The binder covered a surface of helix and strand on a DUF493 domain-containing protein from Geovibrionaceae. At one end lay the target's N-terminal helix, with exposed methionine and leucine side chains. Beside it ran strands, including the C-terminal one, where hydrophobic and aromatic residues were bordered by lysines.

Target sequence: MSETMKELMEFPVIYTFKAMGTNDRKFVNDIKRVFDSKTIDSLIEKPSSKGTYISVSVTTEVADYEELQQIYMSIKNVAGLKYHL

Starting sequence of the 93-residue minibinder: SKEEEVKEFIQYLAQIANSAWEAKKKAEEEGEDPDDVLTFILIMADVDDEEVARLVKKLIEKVADLDIDEDSEEGFVEIVREVQREYQKLVLN

Modelled complex:
Amino acid sequence: MSETMKELMEFPVIYTFKAMGTNDRKFVNDIKRVFDSKTIDSLIEKPSSKGTYISVSVTTEVADYEELQQIYMSIKNVAGLKYHL
Amino acid sequence: SKEEEVKEFIQYLAQIANSAWEAKKKAEEEGEDPDDVLTFILIMADVDDEEVARLVKKLIEKVADLDIDEDSEEGFVEIVREVQREYQKLVLN
């Protein structure tokens, strides 16, 4: 995450994280586990058209830039991740 | 409200731009085709409105054209704010 994101964003913010990876239960559960300590406003799972991948979208309140960075770092470490927003 | 929706999407544009920048940088380091990675970012953004989707694509392309060096940070912020202003004009008439 670039330091420029801190300049472009205001906190606290309702933020939607999107992670796409291997379409299996382990990947989905590992993404959900990143948010174990948080209240989840929305969680959406959407398989790709051919089912090879799955997108997991998690909406939650993020209190500050440090928390945003910690969540992104945790998502990046999930096995099976291909891309994230 | 309309104002809340606009504010939320303005933040989302920054999120998309940052992800495109990081993804392009990683793709170049790992030898992956940057155009393929940026196409996935656009798909994941999942923008339904055709004119807004063109703005998001423009944002991603402008970020992808940035040189990754000491001056790119200022260029990145300006690109994001330019597209954010265009979005406001588009939806507020």

All structures and outcomes here were computed, not measured. Each variant was made from the best design so far, called the parent, and compared with it. Residues belong to the binder unless marked as the target's.

## Variant 1: positions 21, 40 and 80

The changes were W to H at position 21, F to L at 40 and V to F at 80. W21 had grazed target S2 and T4, F40 lay against target M20 and Y83, and V80 met target L8. Under these changes, predicted affinity moved downward, and the parent was kept. No reliable bound arrangement emerged, so the cause remained unclear.

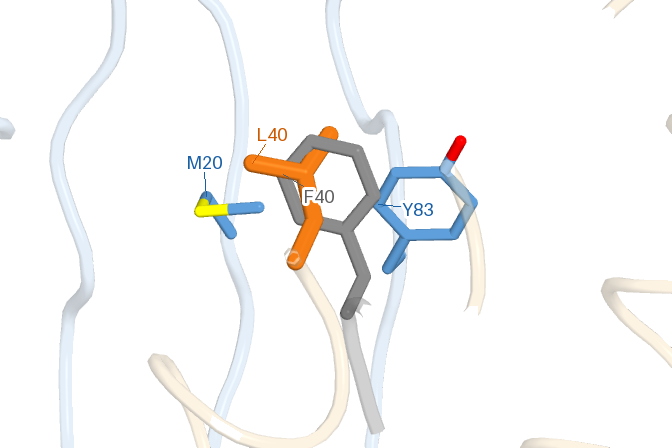
F to L at position 40 near target M20 and Y83, with the old side chain gray, the new one orange and target residues blue. The close-ups each come from a single predicted structure, whose polar contacts are dashed; a bond that most other predictions lack is treated as absent in the text.

## Variant 2: positions 10, 34 and 48

This variant combined I to R at position 10 in helix 1, P to V at 34 in helix 2 and D to E at loop position 48. None of the old residues had steady target contact. The combination appeared to boost predicted binding and became the parent.

R10 rested on target L8 and hydrogen-bonded to its backbone, while V34 and E48 stayed uninvolved. Elsewhere, N18 reached target M1 and E22 bonded to target H84, but Y12 left target K18 and L85. Arginine's long, polar-tipped chain offered a plausible explanation, though it was not tested alone.

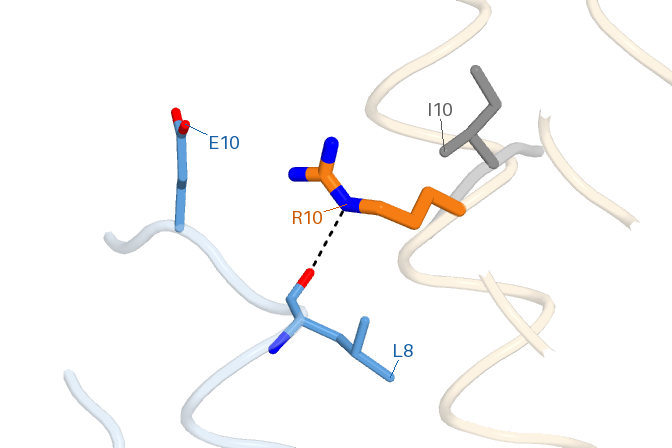
I to R at position 10, with target L8 and E10.

## Variant 3: position 26

The only change was K to Q at position 26, where the helix 1 lysine had no persistent target contact. Against the parent, this variant lost on predicted affinity and was dropped. Q26 made no lasting contact either, so the contacts did not explain the loss.

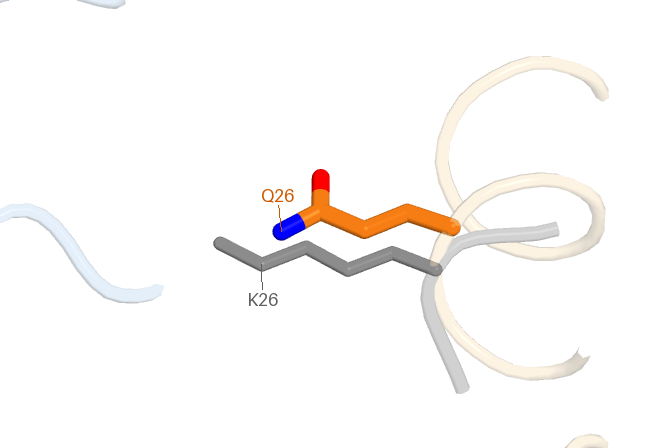
K to Q at position 26, with no target residue close enough to draw.

## Variant 4: position 40

F to P at position 40 replaced the helix 2 ring that lay on target M20 and Y83. The change seemed to do almost nothing to predicted binding, and the parent stayed. P40 touched only target Y83, and V37 lost its contact with that tyrosine. The aromatic ring was apparently dispensable here, although proline usually strains a helix.

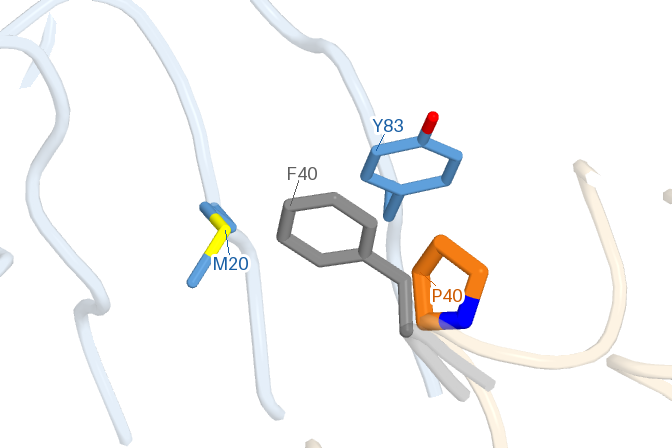
F to P at position 40, with target M20 and Y83.

## Variant 5: positions 10, 44 and 46

Next came R to W at position 10, M to F at 44 and D to A at 46. R10 had held target L8, and D46 brushed target K18. M44, in helix 2, made a backbone hydrogen bond to target K18 and nestled among target K18, M20, Y83, H84 and L85.

For this variant, predicted affinity declined sharply, and it was discarded. The complex could not be modelled with confidence. A rigid ring may have fitted poorly where methionine could flex, but the other changes could also have been responsible.

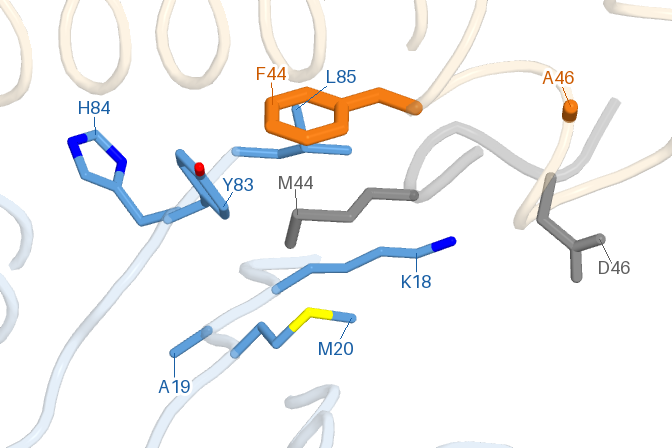
M to F at position 44 and D to A at 46, overlaid on the parent's pose, with target K18, A19, M20 and Y83 to L85.

## Variant 6: positions 11, 32 and 76

The changes were Q to R at position 11, E to L at 32 and F to N at 76. Q11 had touched target M9 and bonded to the backbone of target E10, E32 skimmed target Y83, and F76 covered target T4. For predicted binding, the set was very harmful, so the parent remained.

R11 touched target M9 and V13 but lacked the backbone bond, and L32 still only skimmed target Y83. N76 just reached target M5, and V77 left target E7. Losing both the bond and helix 4's aromatic cover may have loosened this end of the interface.

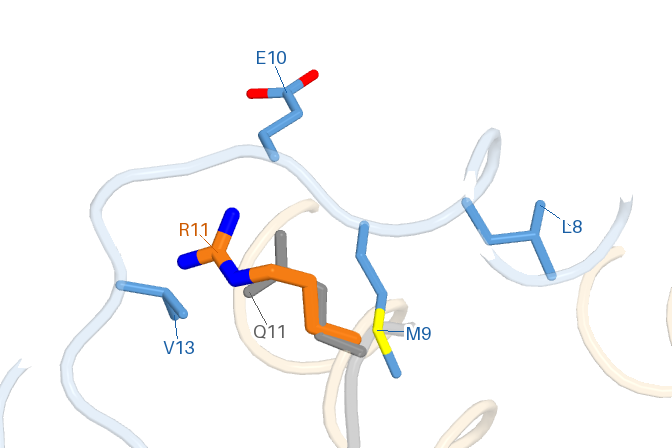
Q to R at position 11, with target L8, M9, E10 and V13.

## Variant 7: positions 37, 45 and 77

This variant carried V to M at position 37, A to V at 45 and V to Y at 77. V37 had leaned on target Y83, A45 lightly touched target K18 and L85, and V77 met target E7 and L8. Under these changes, modelled affinity fell, and none was kept.

M37 retained target Y83, which A23 now also touched, V45 grazed target L85, and Y77 lay on target T4 and L8. All the new side chains were larger, so crowding was possible, but the contacts showed no clear cause.

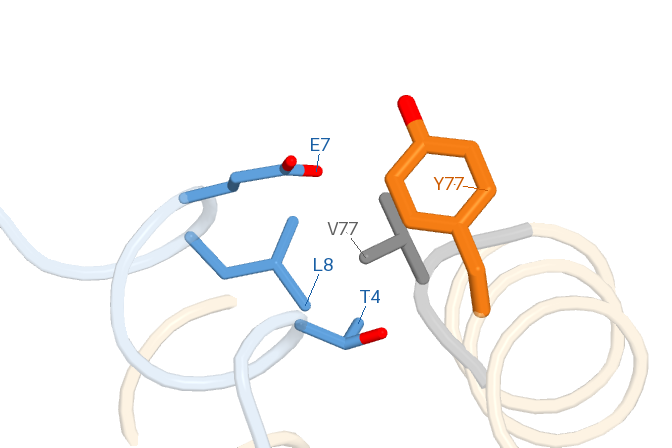
V to Y at position 77, with target T4, E7 and L8.

## Variant 8: position 22

E to A at position 22 replaced a helix 1 glutamate that formed a salt bridge with target K76 and a hydrogen bond with target H84. This appeared to compromise predicted binding, and the glutamate stayed. A22 had no stable partner on the target. As the change stood alone, the loss of those polar links was the likely reason.

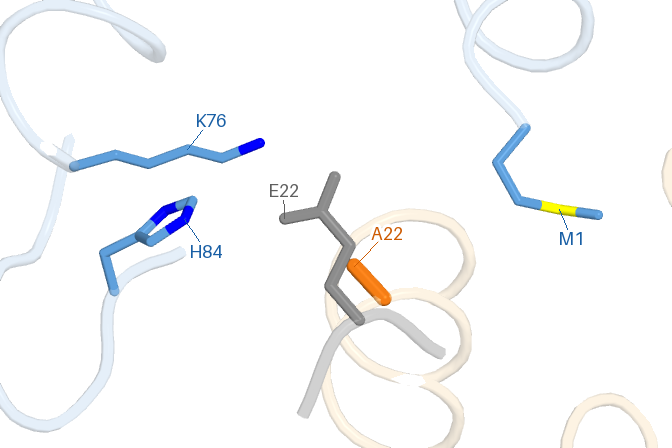
E to A at position 22, with target M1, K76 and H84.

## Variant 9: position 81

R to Y at position 81 altered a helix 4 residue resting on target L8. Against the parent, the variant won on predicted affinity and took its place. Y81 touched the same leucine, while E22 lost its bond to target H84. An aromatic face may suit leucine better than a charged, flexible chain does, though no new contact accounted for the gain.

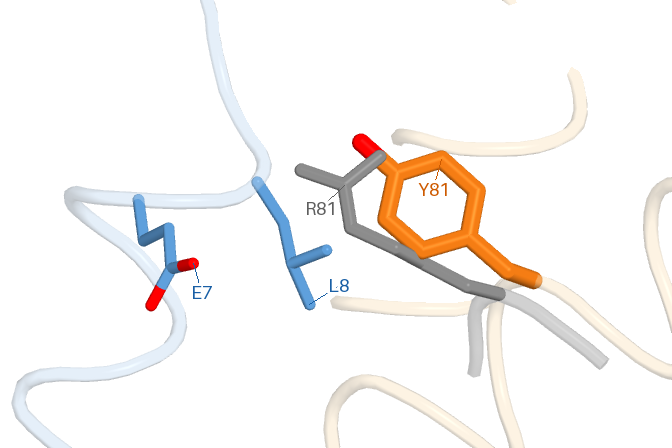
R to Y at position 81, with target E7 and L8.

## Variant 10: positions 11, 18 and 76

Here the changes were Q to S at position 11, N to Q at 18 and F to Y at 76. Q11 had engaged target M9 and E10, N18 touched target M5, and F76 covered target T4 and L8. Together they seemed to hurt predicted binding badly and were dropped. No trustworthy pose was found. As in variant 6, positions 11 and 76 changed together, leaving their effects entangled.

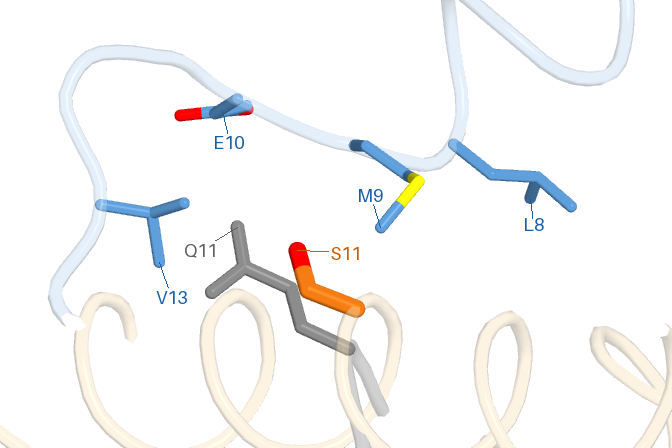
Q to S at position 11, with target L8, M9, E10 and V13.

## Variant 11: positions 18, 22 and 46

This variant brought N to F at position 18, E to W at 22 and D to W at 46. N18 had touched target M5, E22 bonded to the backbone of target M1 and paired with target K76, and D46 paired with target K46. Predicted affinity declined steeply, and the parent held. The binder's placement was uncertain, but bulky neutral rings could not have preserved the salt bridges, a plausible cost.

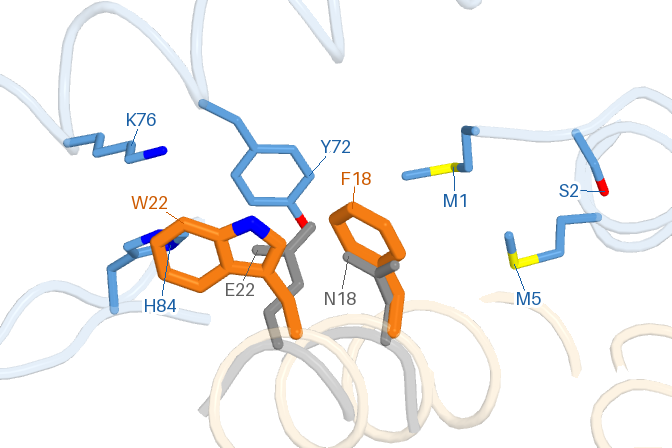
N to F at position 18 and E to W at 22, with target M1, S2, M5, Y72, K76 and H84.

## Variant 12: positions 19, 37 and 46

The changes were S to G at position 19, V to A at 37 and D to E at 46. S19 had sat against target L85, V37 against target Y83, and D46 formed a salt bridge with target K46. For predicted binding, the set was strongly beneficial, and it became the parent.

G19 only brushed target H84 and L85, A37 kept target Y83, and the longer E46 paired with target K18 instead. E22 regained target H84, A23 met target Y83, and K26 bonded to the backbone of target L81. Smaller side chains may have let the helices settle closer to the C-terminal strand, though the new salt bridge could have mattered as much.

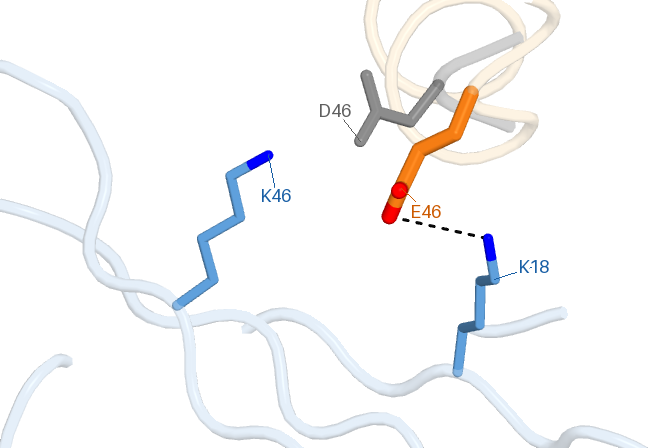
D to E at position 46, with target K18 and K46.

## Variant 13: positions 40, 41 and 80

This variant combined F to I at position 40, I to E at 41 and V to L at 80. F40 had touched target M20, Y53 and Y83, I41 target L85, and V80 target L8. Under these changes, expected affinity dropped far, and the parent was retained. No dependable complex was obtained. Since position 40 had earlier tolerated proline, the charge introduced beside target L85 was a reasonable, unproven suspect.

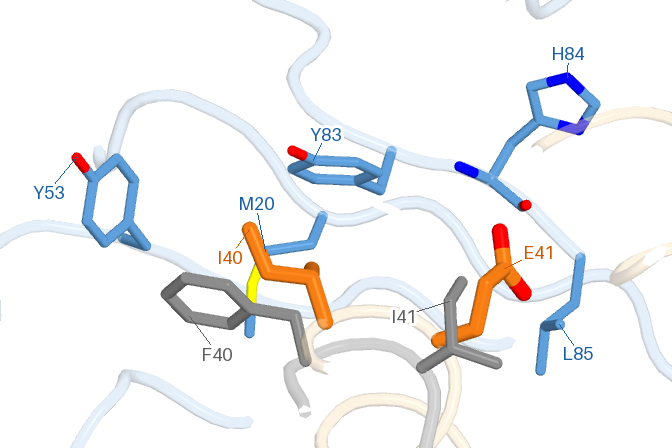
F to I at position 40 and I to E at 41, with target M20, Y53 and Y83 to L85.

## Variant 14: position 23

A to M at position 23 enlarged a helix 1 residue lying against target Y83. The change appeared to weaken predicted binding and was not kept. M23 reached both target Y83 and H84, but E22 lost its bond to target H84, and K26 its bond to target L81. The extra bulk probably held the helix away from the strand.

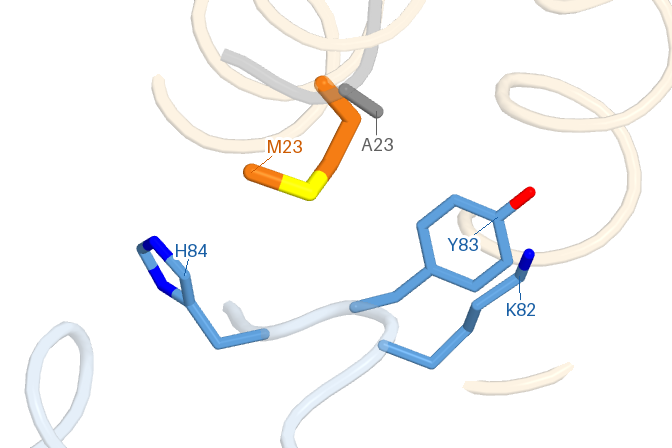
A to M at position 23, with target K82, Y83 and H84.

## Variant 15: positions 11, 41 and 46

The changes were Q to I at position 11, I to S at 41 and E to Y at 46. Q11 had touched target M9 and bonded to target E10's backbone, I41 lay on target L85, and E46 paired with target K18. The variant lost to the parent on computed affinity and was set aside.

I11 spread over target M9, V13 and Y15, and R10 gained a salt bridge with target E10. However, S41 and Y46 hardly reached their former partners. The gains apparently could not offset the lost backbone bond, leucine packing and lysine pairing.

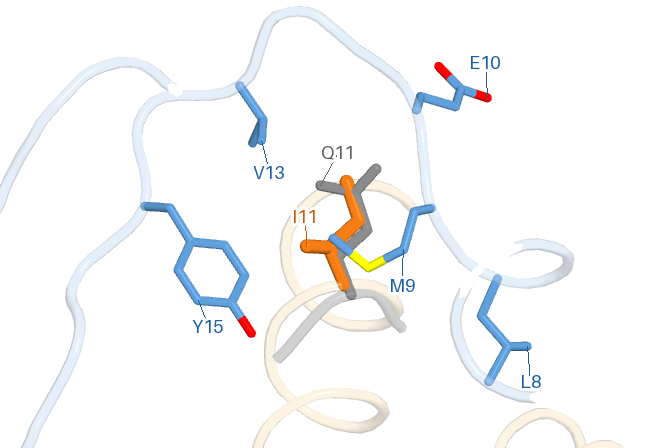
Q to I at position 11, with target L8, M9, E10, V13 and Y15.

## Variant 16: positions 10, 73 and 80

This variant carried R to M at position 10, E to D at 73 and V to A at 80. R10 had bonded to and rested on target L8, E73 grazed target E3 and T4, and V80 also met target L8. The changes seemed to hurt predicted binding, so the parent stood.

D73 touched target S2 and bonded to target E3's backbone, and A14 reached target M5. Around target L8, M10 kept contact without the hydrogen bond, A80 scarcely reached, and Y81 lost touch. A looser hold on this leucine was the likely cost.

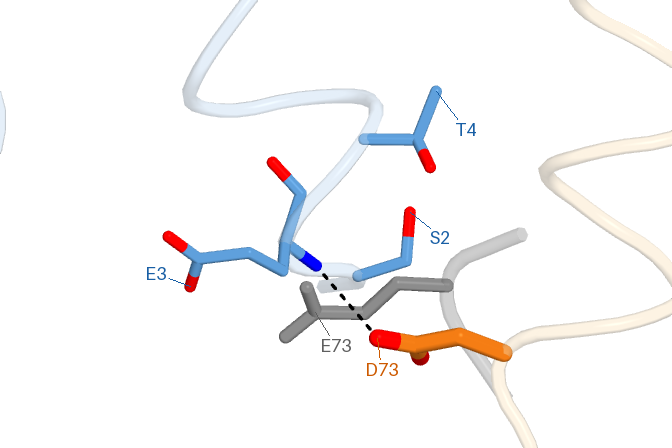
E to D at position 73, with target S2, E3 and T4.

## What the predictions favored

The best design was variant 12, which also carried the changes of variants 2 and 9. It was predicted to bind far better than the start, with a confidently modelled interface.

Final sequence: SKEEEVKEFRQYLAQIANGAWEAKKKAEEEGEDVDDALTFILIMAEVEDEEVARLVKKLIEKVADLDIDEDSEEGFVEIVYEVQREYQKLVLN

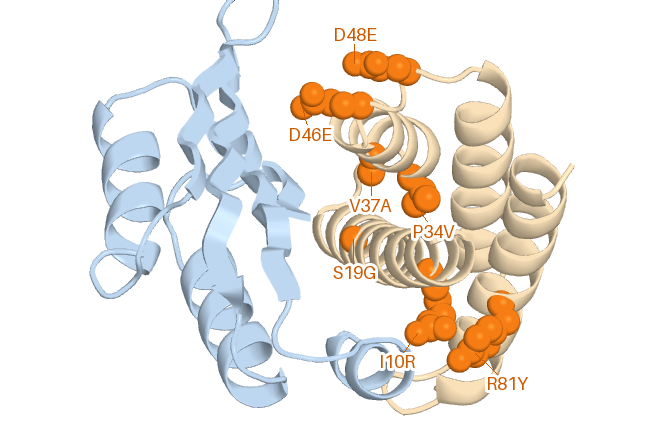
The final complex, with the target pale blue, the binder pale orange and side chains that differ from the start as orange spheres.

On the target's N-terminal helix, the predictions favored enclosing target L8 with A14, V77, V80 and an aromatic residue at 81, with F76 on target T4. Alongside, R10 and Q11 supplied polar groups for the target backbone.

On the strands, they favored flexible M44 at the center, hydrophobic I41 on target L85, and small residues at 19, 23 and 37, while position 40 was more forgiving. At the rim, they favored glutamates at 22 and 46, facing target K76 and K18, and lysine at 26. Only the preferences at 22, 23, 26, 40 and 81 rested on single changes.

The predictions argued against adding bulk near target Y83, placing polar residues at 41, loosening the cover on target L8, or giving up salt bridges and backbone hydrogen bonds for more hydrophobic contact.